# Redesigning an antibody Fv against a DUF3906 domain-containing protein

The target is a DUF3906 domain-containing protein from Bacillales, and the binder is an antibody Fv made of a heavy-chain and a light-chain variable domain.

Target sequence: MNLYRFEVTIGSEVAHVIVAAENDEAAFRQVDIEIETHFLKLPVVNDVVLYERKIIRKGAGFVISRNETII

Starting design: VH: EVQLVESGGGLVKPGGSLKLSCAASGFTFSDYYMSWVRQSPEKRLEWVAEVNSKGNRIYYPDTLTGRFTISRDNAKNTLYLEMTSLRSEDTAMYYCASSVDNNDYWGQGTLVTVSA VL: DIVMTQSPSSLAVSVGEKVTMSCRSSQSRPQFPGWEPPLAWFQQKPGQSPKMLIYWVSTRASGVPDRFTGSGSGTDFTLTISSVQAEDLAVYYCKQGAIKPTFGGGTKLEIK

Here is the predicted structure of the unmutated complex.
């Protein structure tokens, strides 16, 4: 099981979409599903870009800094 | 086994048109994103087009300026690339590709030559 | 808009030698510490289509020998061949992204 972070451009806004999937192919399908189910109206999607992945293991976690600065 | 077979390449004059096909087998075609990638005579690789599994989201690089159209027929397991207003810089080997089971599969390619 | 730069453009080594080649991206993809970018390495032998060796920086594709190792983070990535074999004669490409990918210019590996 992995977490995948996509950036989805809808009009002038960028949404960050995190999906859980067993592999990359499932993640591509899941990001489409999440866009369709999250918004009250089906949005016009201009762009979908895969940025990063994290492998999830039992008892694992990760820290998200509130600055979110890449050093 | 996963197979991708491109066809429709050939020699064409500048300003001409071609439609490429990619026949897919060995996987559930309708579950996967499909793409076209080309390789120039100088061996540079360039992504050309991409379509999601349903065929309702399509992506092109800005540099191609609307001359290429990707489409898919999930009932026939076939990917297409329609190319118009062809230029000499479009001369390349054209591959169809997909990521299947954590692997990238590429066909053998179909050669497009644009020459006067 | 991400540019991938590979170096060297070519190199020649003897069988059994270690080879290292680099790939640099114009910007870092990961926003979260410890998350991997979608960085892959491909091998293209003469007369063949490209074949994926490494994906997600360091994960070997199925059937790829142990001598191929990917590493790196941020904007700097490396493919290492620990003991080059004659069949490793190829051009090696890095690629970022799985949707709307960008390729590096390639590194040509020759066997002396």
């Amino acid at each position: 099981m992995n977490l995948y972070r996509f950036e989805v451009t809808i009009g002038s806004e960028v949404a960050h979409v995190i999906v859980a999937a067993e592999n990359d192919e499932a993640a591509f399908r899941q990001v489409d599903i999440e866009i369709e189910t999250h918004f009250l109206k089906l949005p016009v999607v201009n762009d979908v870009v895969l940025y990063e992945r994290k492998i999830i293991r039992k008892g694992a976690g990760f820290v998200i800094s509130r600055n979110e600065t890449i050093i | 086994e996963v197979q991708l077979v491109e066809s429709g390449g050939g020699l064409v004059k500048p300003g001409g048109s071609l439609k490429l096909s990619c026949a897919a087998s060995g996987f559930t075609f309708s579950d996967y994103y499909m793409s076209w990638v080309r390789q120039s005579p100088e061996k540079r690789l360039e992504w050309v087009a991409e379509v999601n599994s349903k065929g309702n989201r399509i992506y092109y690089p800005d540099t191609l300026t609307g001359r290429f159209t990707i489409s898919r027929d999930n009932a026939k397991n076939t990917l297409y690339l329609e190319m118009t207003s062809l230029r000499s810089e479009d001369t390349a080997m054209y591959y169809c590709a997909s990521s299947v089971d954590n692997n990238d599969y590429w066909g053998q390619g179909t050669l497009v030559t644009v020459s006067a | 808009d991400i540019v991938m730069t590979q170096s060297p453009s070519s190199l020649a080594v003897s069988v059994g030698e270690k080879v290292t080649m680099s790939c640099r991206s114009s910007q870092s993809r990961p926003q979260f510490p410890g998350w991997e970018p979608p960085l892959a390495w491909f091998q293209q032998k003469p007369g063949q289509s490209p074949k994926m060796l490494i994906y997600w920086v360091s994960t070997r594709a199925s059937g790829v020998p142990d001598r191929f190792t990917g590493s790196g983070s941020g904007t700097d990535f490396t493919l290492t061949i620990s003991s080059v074999q004659a069949e490793d004669l190829a051009v090696y490409y890095c690629k970022q992204g799985a949707i709307k990918p960008t390729f590096g210019g390639g590194t040509k590996l020759e066997i002396k």

Residues are numbered sequentially along each chain as shown. Structures and outcomes alike are computed, not measured: they are what a structure prediction model leads us to expect, and real binding may differ.

## Heavy-chain R57→K and D101→R, light-chain P37→L

This step made three substitutions in the starting design. Heavy-chain R57, in CDR-H2, formed a salt bridge with the target's D32 and packed against I35 and V45. Heavy-chain D101, in CDR-H3, made a hydrogen bond to the target's E25 through its backbone. Light-chain P37, in CDR-L1, only grazed Y51.

Predicted affinity fell, and the starting design remained the current lead. The model could not place the altered complex with confidence, so there are no new contacts to read. R57→K keeps the positive charge, so lost charge at that position is not an obvious explanation, and the three effects cannot be separated.

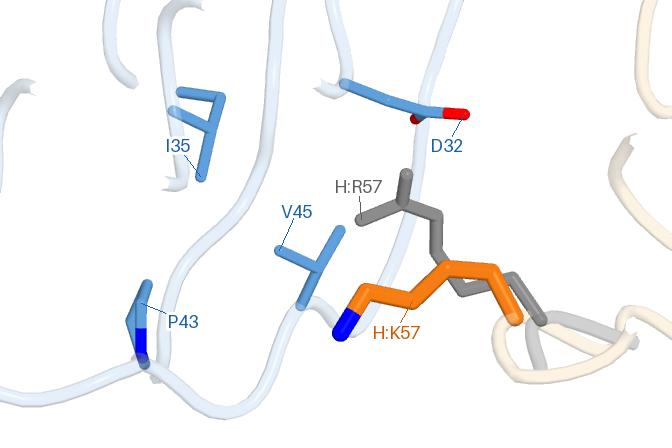
Heavy-chain R57→K, with the old side chain in gray, the new one in orange and target residues D32, I35, P43 and V45 in blue. Here and below, any dashes link polar atoms that lie close in one sampled model; some don't hold up in repeat predictions, and the text doesn't count them.

## Light-chain P30→V

Light-chain P30 lies in CDR-L1, where it packed against the target's E52. Valine is also small and nonpolar, but it lacks the ring that ties proline's side chain to its own backbone.

Predicted affinity rose, and V30 was carried forward in the new lead. V30 still rested against E52. The gains came from its neighbors: light-chain R29 formed a backbone hydrogen bond to R5 and a salt bridge with E7, while light-chain F32 reached I18. A likely reason is that the loop, freed from proline's constraint, could settle better against the target.

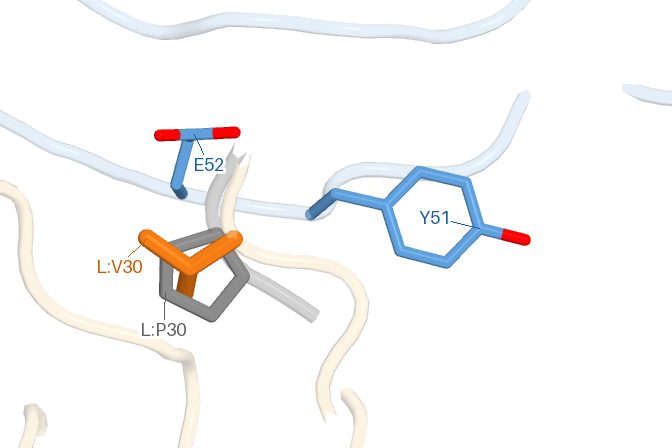
Light-chain P30→V, shown with target residues Y51 and E52.

## Light-chain W35→P

Light-chain W35, also in CDR-L1, had one of the broadest footprints in the interface. Its large aromatic side chain packed against the target's L3, Y4, E52, R53, K54 and F62. Proline offers a much smaller surface and no aromatic ring.

The substitution was expected to hurt badly, and the lead did not change. No reliable pose emerged for the variant. The simplest inference is that proline cannot replace the surface tryptophan buried against so many residues.

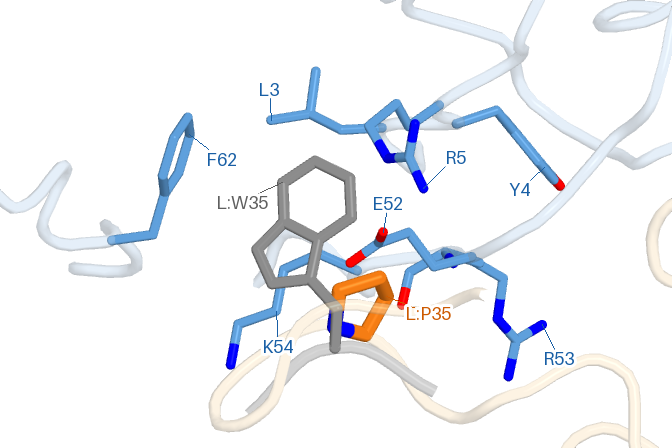
Light-chain W35→P, with the variant laid onto the earlier design's pose, shown with target residues L3, Y4, R5, E52, R53, K54 and F62.

## Heavy-chain Y33→W, light-chain F32→W and T59→R

Two of these substitutions enlarged an aromatic side chain, and the third introduced a positive charge. Heavy-chain Y33, in CDR-H1, packed against the target's F28. Light-chain F32, in CDR-L1, packed against R5, I18 and I64, with a backbone hydrogen bond to E52. Light-chain T59, in CDR-L2, hydrogen-bonded to R53.

Predicted affinity dropped sharply, so the lead stood. Yet both tryptophans kept the contacts of the residues they replaced, and W32 added F62. The new light-chain R59, however, sat close to the target's R53 and R57, all positively charged, and light-chain R29 lost its salt bridge with E7. Charge repulsion around R59 may have contributed, though the step does not isolate it.

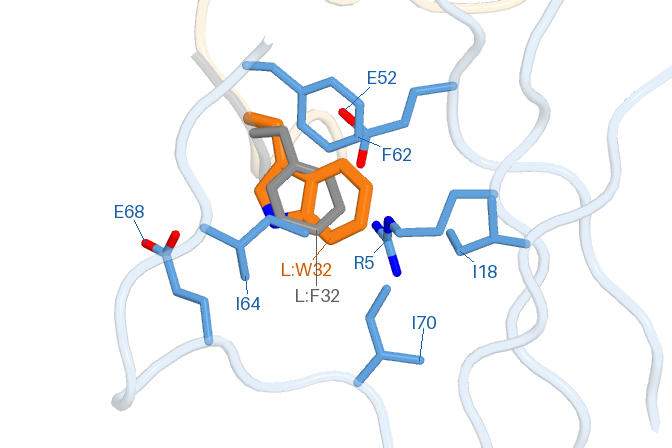
Light-chain F32→W, shown with target residues R5, I18, E52, F62, I64, E68 and I70.

## Light-chain I99→G

Light-chain I99, in CDR-L3, packed against the target's F28. Glycine removes the side chain entirely.

Predicted affinity was essentially unchanged, and I99 stayed in the lead. G99 had only faint contact with F28 and V48. Elsewhere, heavy-chain Y59 gained packing against N46, and the backbones of heavy-chain V100 and light-chain A98 gained hydrogen bonds to E25 and L50. Against that, light-chain W35 lost F62 and light-chain T59 lost its bond to R53. These shifts may roughly cancel, which would suggest that isoleucine's contribution here was modest.

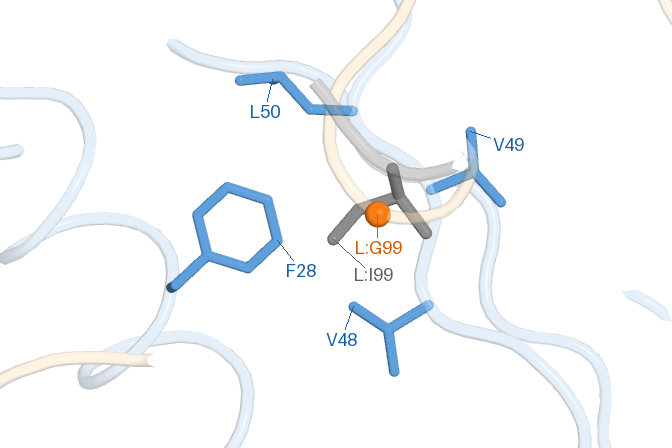
Light-chain I99→G, shown with target residues F28, V48, V49 and L50.

## Light-chain F32→M, W35→Y and W56→Y

This step altered three large light-chain side chains at once. F32 and W35, in CDR-L1, had the contacts already described. W56, in CDR-L2, packed against the target's Y4, D24, L50, E52 and R53, and also hydrogen-bonded to D24.

The combination was expected to hurt severely, leaving the lead in place. With no dependable pose, the individual losses cannot be traced. All three replacements reduce aromatic surface, which is a reasonable explanation for the group but not for any one member.

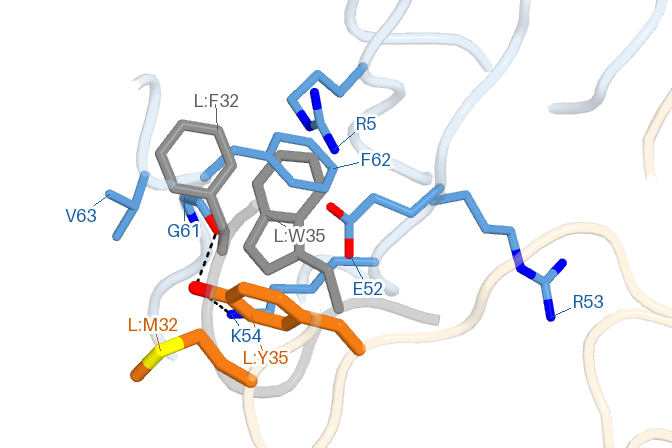
Light-chain W35→Y and F32→M, shown with target residues R5, E52, R53, K54, G61, F62 and V63.

## Light-chain Q31→N

Light-chain Q31, in CDR-L1, packed against the target's R5 and made a backbone hydrogen bond to E52. Asparagine carries the same amide group on a shorter side chain.

Predicted affinity fell, and Q31 was retained. N31 itself kept both contacts, and light-chain G34 even gained a backbone hydrogen bond to K54. But light-chain R29 lost its salt bridge with E7, F32 lost I18, and T59 lost its bond to R53. Perhaps the shorter side chain supports the surrounding loop less well.

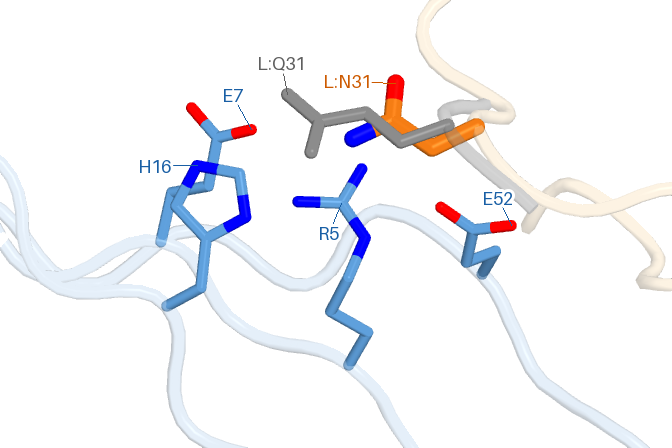
Light-chain Q31→N, shown with target residues R5, E7, H16 and E52.

## Heavy-chain R57→L

Here heavy-chain R57 was changed alone. In the current lead it formed a salt bridge with the target's D32 and packed against V45 and V48. Leucine cannot form that salt bridge, but it is fully nonpolar.

Predicted affinity rose, and L57 joined V30 in the new lead. L57 packed against V45, N46 and V48. It seems that a greasy side chain suits the two valines well enough to outweigh the lost charge pairing.

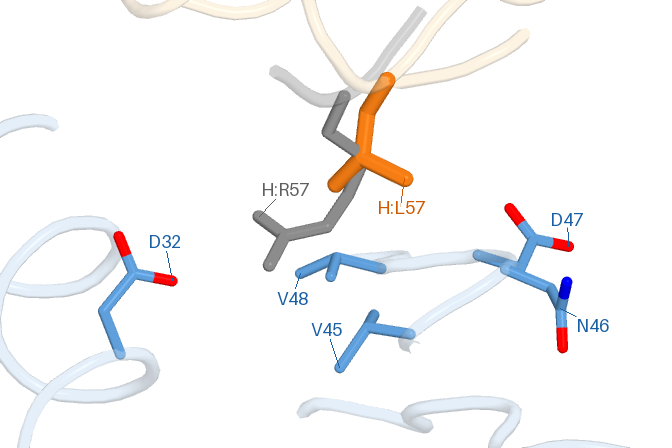
Heavy-chain R57→L, shown with target residues D32, V45, N46, D47 and V48.

## Heavy-chain L57→F

The same CDR-H2 position was then changed from leucine, which touched V45, N46 and V48, to phenylalanine, which is also nonpolar but bulkier and aromatic.

This was expected to hurt, and L57 stayed. F57 still met V45 and V48 but no longer N46. Since both residues are hydrophobic, size or shape is the likelier problem.

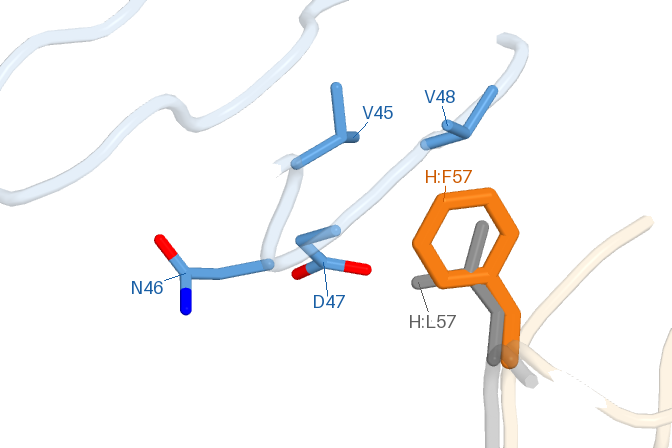
Heavy-chain L57→F, shown with target residues V45, N46, D47 and V48.

## Light-chain W35→F, E36→V and T59→E

W35 became a smaller aromatic residue. Its neighbor E36, also in CDR-L1, made a backbone-to-backbone hydrogen bond and a side-chain salt bridge with the target's R53; valine can keep only the first. T59, in CDR-L2, hydrogen-bonded to R53 and became an acid.

Predicted affinity barely moved, and none of the three was adopted. F35 kept every contact of W35 except Y4, and V36 kept its backbone bond. The new E59 formed a salt bridge with R53, which may have made up for the one lost at position 36.

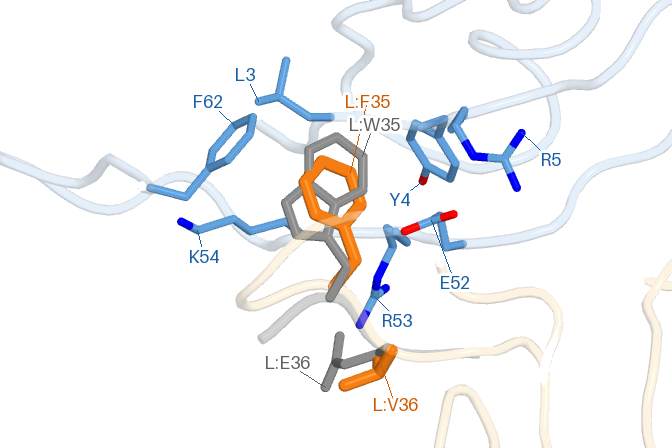
Light-chain W35→F and E36→V, shown with target residues L3, Y4, R5, E52, R53, K54 and F62.

## Heavy-chain Y59→W and V100→Y, light-chain A98→I

All three substitutions installed larger side chains. Heavy-chain Y59, in CDR-H2, packed against the target's D47 and hydrogen-bonded to the backbone of V48. Heavy-chain V100, in CDR-H3, had no steady target contact, and light-chain A98, in CDR-L3, only brushed L50.

Predicted affinity rose, and all three entered the new lead. W59 hydrogen-bonded to D47, Y100 packed against E25 and F28, and I98 packed against D24 and F28. Filling space around F28 with hydrophobic surface is a plausible reason, but the credit belongs to the set.

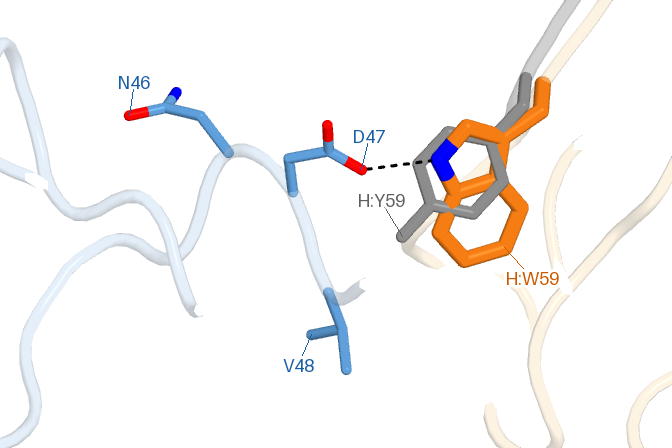
Heavy-chain Y59→W, shown with target residues N46, D47 and V48.

## Heavy-chain D101→E and N102→V, light-chain F32→K

In the new lead, heavy-chain D101 made a backbone hydrogen bond to the target's D24, despite the like charges nearby. Its CDR-H3 neighbor N102 packed against N23 and D24 and hydrogen-bonded to D24's backbone. Light-chain F32 still packed against R5, I18 and I64.

Predicted affinity collapsed, and the lead was kept. No trustworthy pose was available. Lysine would bring a positive charge near R5 and beside two isoleucines, a poor match on both counts, but the CDR-H3 changes may share the blame.

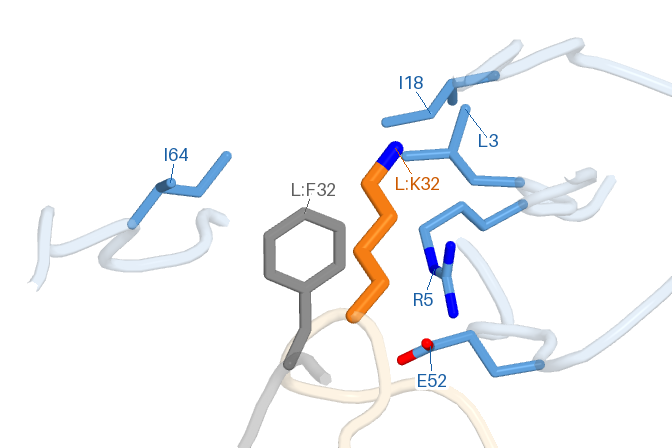
Light-chain F32→K, with the variant laid onto the earlier design's pose, shown with target residues L3, R5, I18, E52 and I64.

## Light-chain E36→V

This time E36→V was made alone. E36 still paired with the target's R53 through both its backbone and its charged side chain.

The substitution was expected to hurt severely, and E36 stayed. The model gave no confident placement. Loss of the salt bridge is the likely cause. That fits the earlier, nearly neutral combination, in which E59 supplied another acid for R53, although that test was made in a different lead.

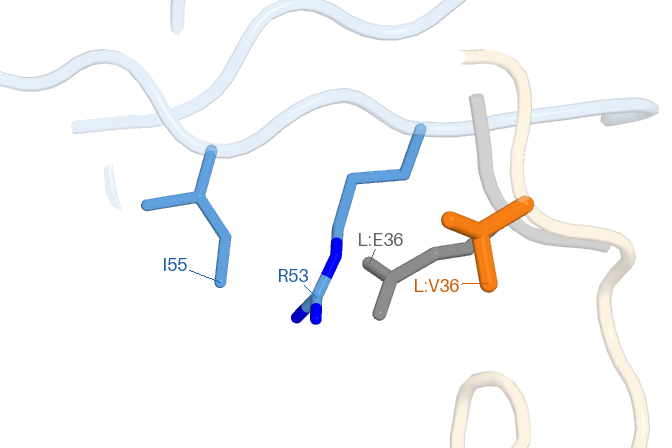
Light-chain E36→V, with the variant laid onto the earlier design's pose, shown with target residues R53 and I55.

## Heavy-chain Y33→H

Heavy-chain Y33, in CDR-H1, packed against the target's F28. Histidine is smaller but also has an aromatic ring.

Predicted affinity held steady, and Y33 was kept. H33 still packed against F28. Heavy-chain K54 gained a salt bridge with D32 and L57 regained V48, while heavy-chain N102 lost its contacts with N23 and D24's backbone. The retained ring contact may explain the tolerance.

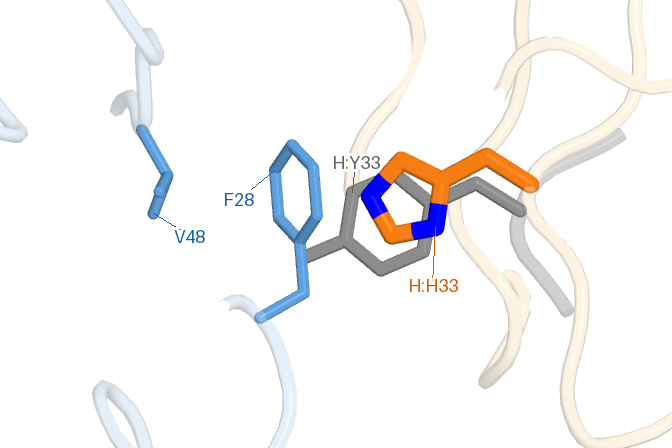
Heavy-chain Y33→H, shown with target residues F28 and V48.

## Heavy-chain N102→R

Heavy-chain N102, in CDR-H3, packed against N23 and D24 and hydrogen-bonded to D24's backbone. Arginine adds length and a positive charge next to an acidic stretch of the target.

Again there was no clear change in predicted affinity, and N102 stayed. R102 formed a salt bridge with E25 and kept N23, but heavy-chain D101 lost its backbone bond to D24 and light-chain I98 lost its packing there. The new charge pairing was probably offset by those losses.

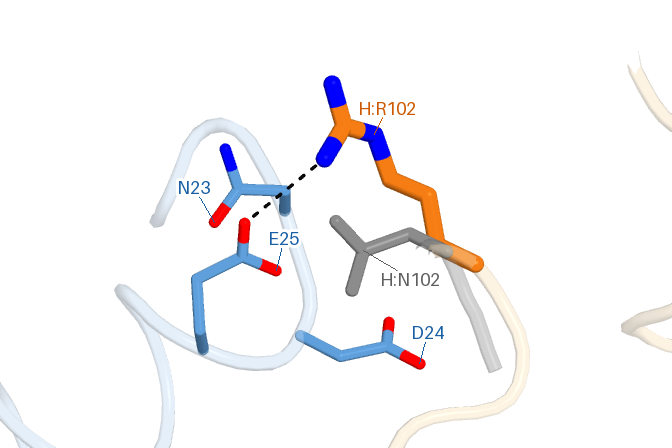
Heavy-chain N102→R, shown with target residues N23, D24 and E25.

## The final design

The best design overall was the lead carrying light-chain P30→V and A98→I with heavy-chain R57→L, Y59→W and V100→Y. Its predicted affinity was far above that of the starting design.

Final design: VH: EVQLVESGGGLVKPGGSLKLSCAASGFTFSDYYMSWVRQSPEKRLEWVAEVNSKGNLIWYPDTLTGRFTISRDNAKNTLYLEMTSLRSEDTAMYYCASSYDNNDYWGQGTLVTVSA VL: DIVMTQSPSSLAVSVGEKVTMSCRSSQSRVQFPGWEPPLAWFQQKPGQSPKMLIYWVSTRASGVPDRFTGSGSGTDFTLTISSVQAEDLAVYYCKQGIIKPTFGGGTKLEIK

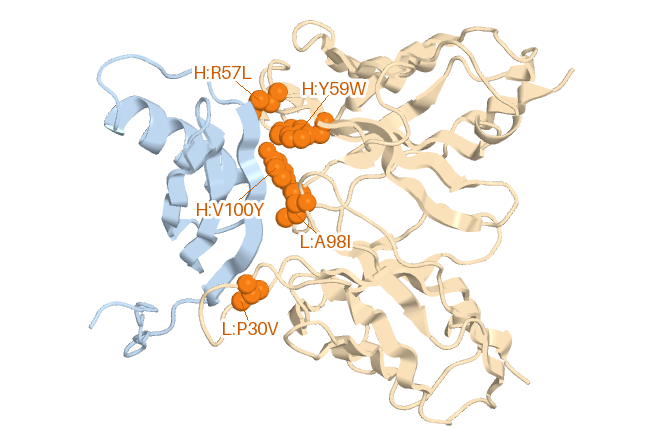
The whole final complex, with the target in pale blue, the binder in pale orange and the side chains that differ from the start as orange spheres.

## What this target wants from a binder

The predictions favor a broad light-chain anchor. Position 35 needs a large aromatic side chain over L3, Y4, F62 and the E52–K54 strand: proline was costly, while phenylalanine was tolerated in a combination. Position 36 should carry an acid for R53, unless perhaps another acid nearby takes over. F32 and W56 are best kept, though their replacements were tested only in groups. Q31 is preferable to asparagine, and valine to proline at position 30.

On the heavy chain, position 57 favors leucine beside V45 and V48, over both arginine and the bulkier phenylalanine. An aromatic residue at position 33 suits F28, with tyrosine and histidine about equal. Larger side chains at heavy-chain 59 and 100 and light-chain 98 helped as a set. Heavy-chain 102 accepted asparagine or arginine, and light-chain 99 tolerated even glycine.

The main things to avoid are shrinking the aromatic anchor and leaving R53 without an acidic partner. Adding positive charge near R5 or R53 also looks unwise, though that warning rests on combined substitutions.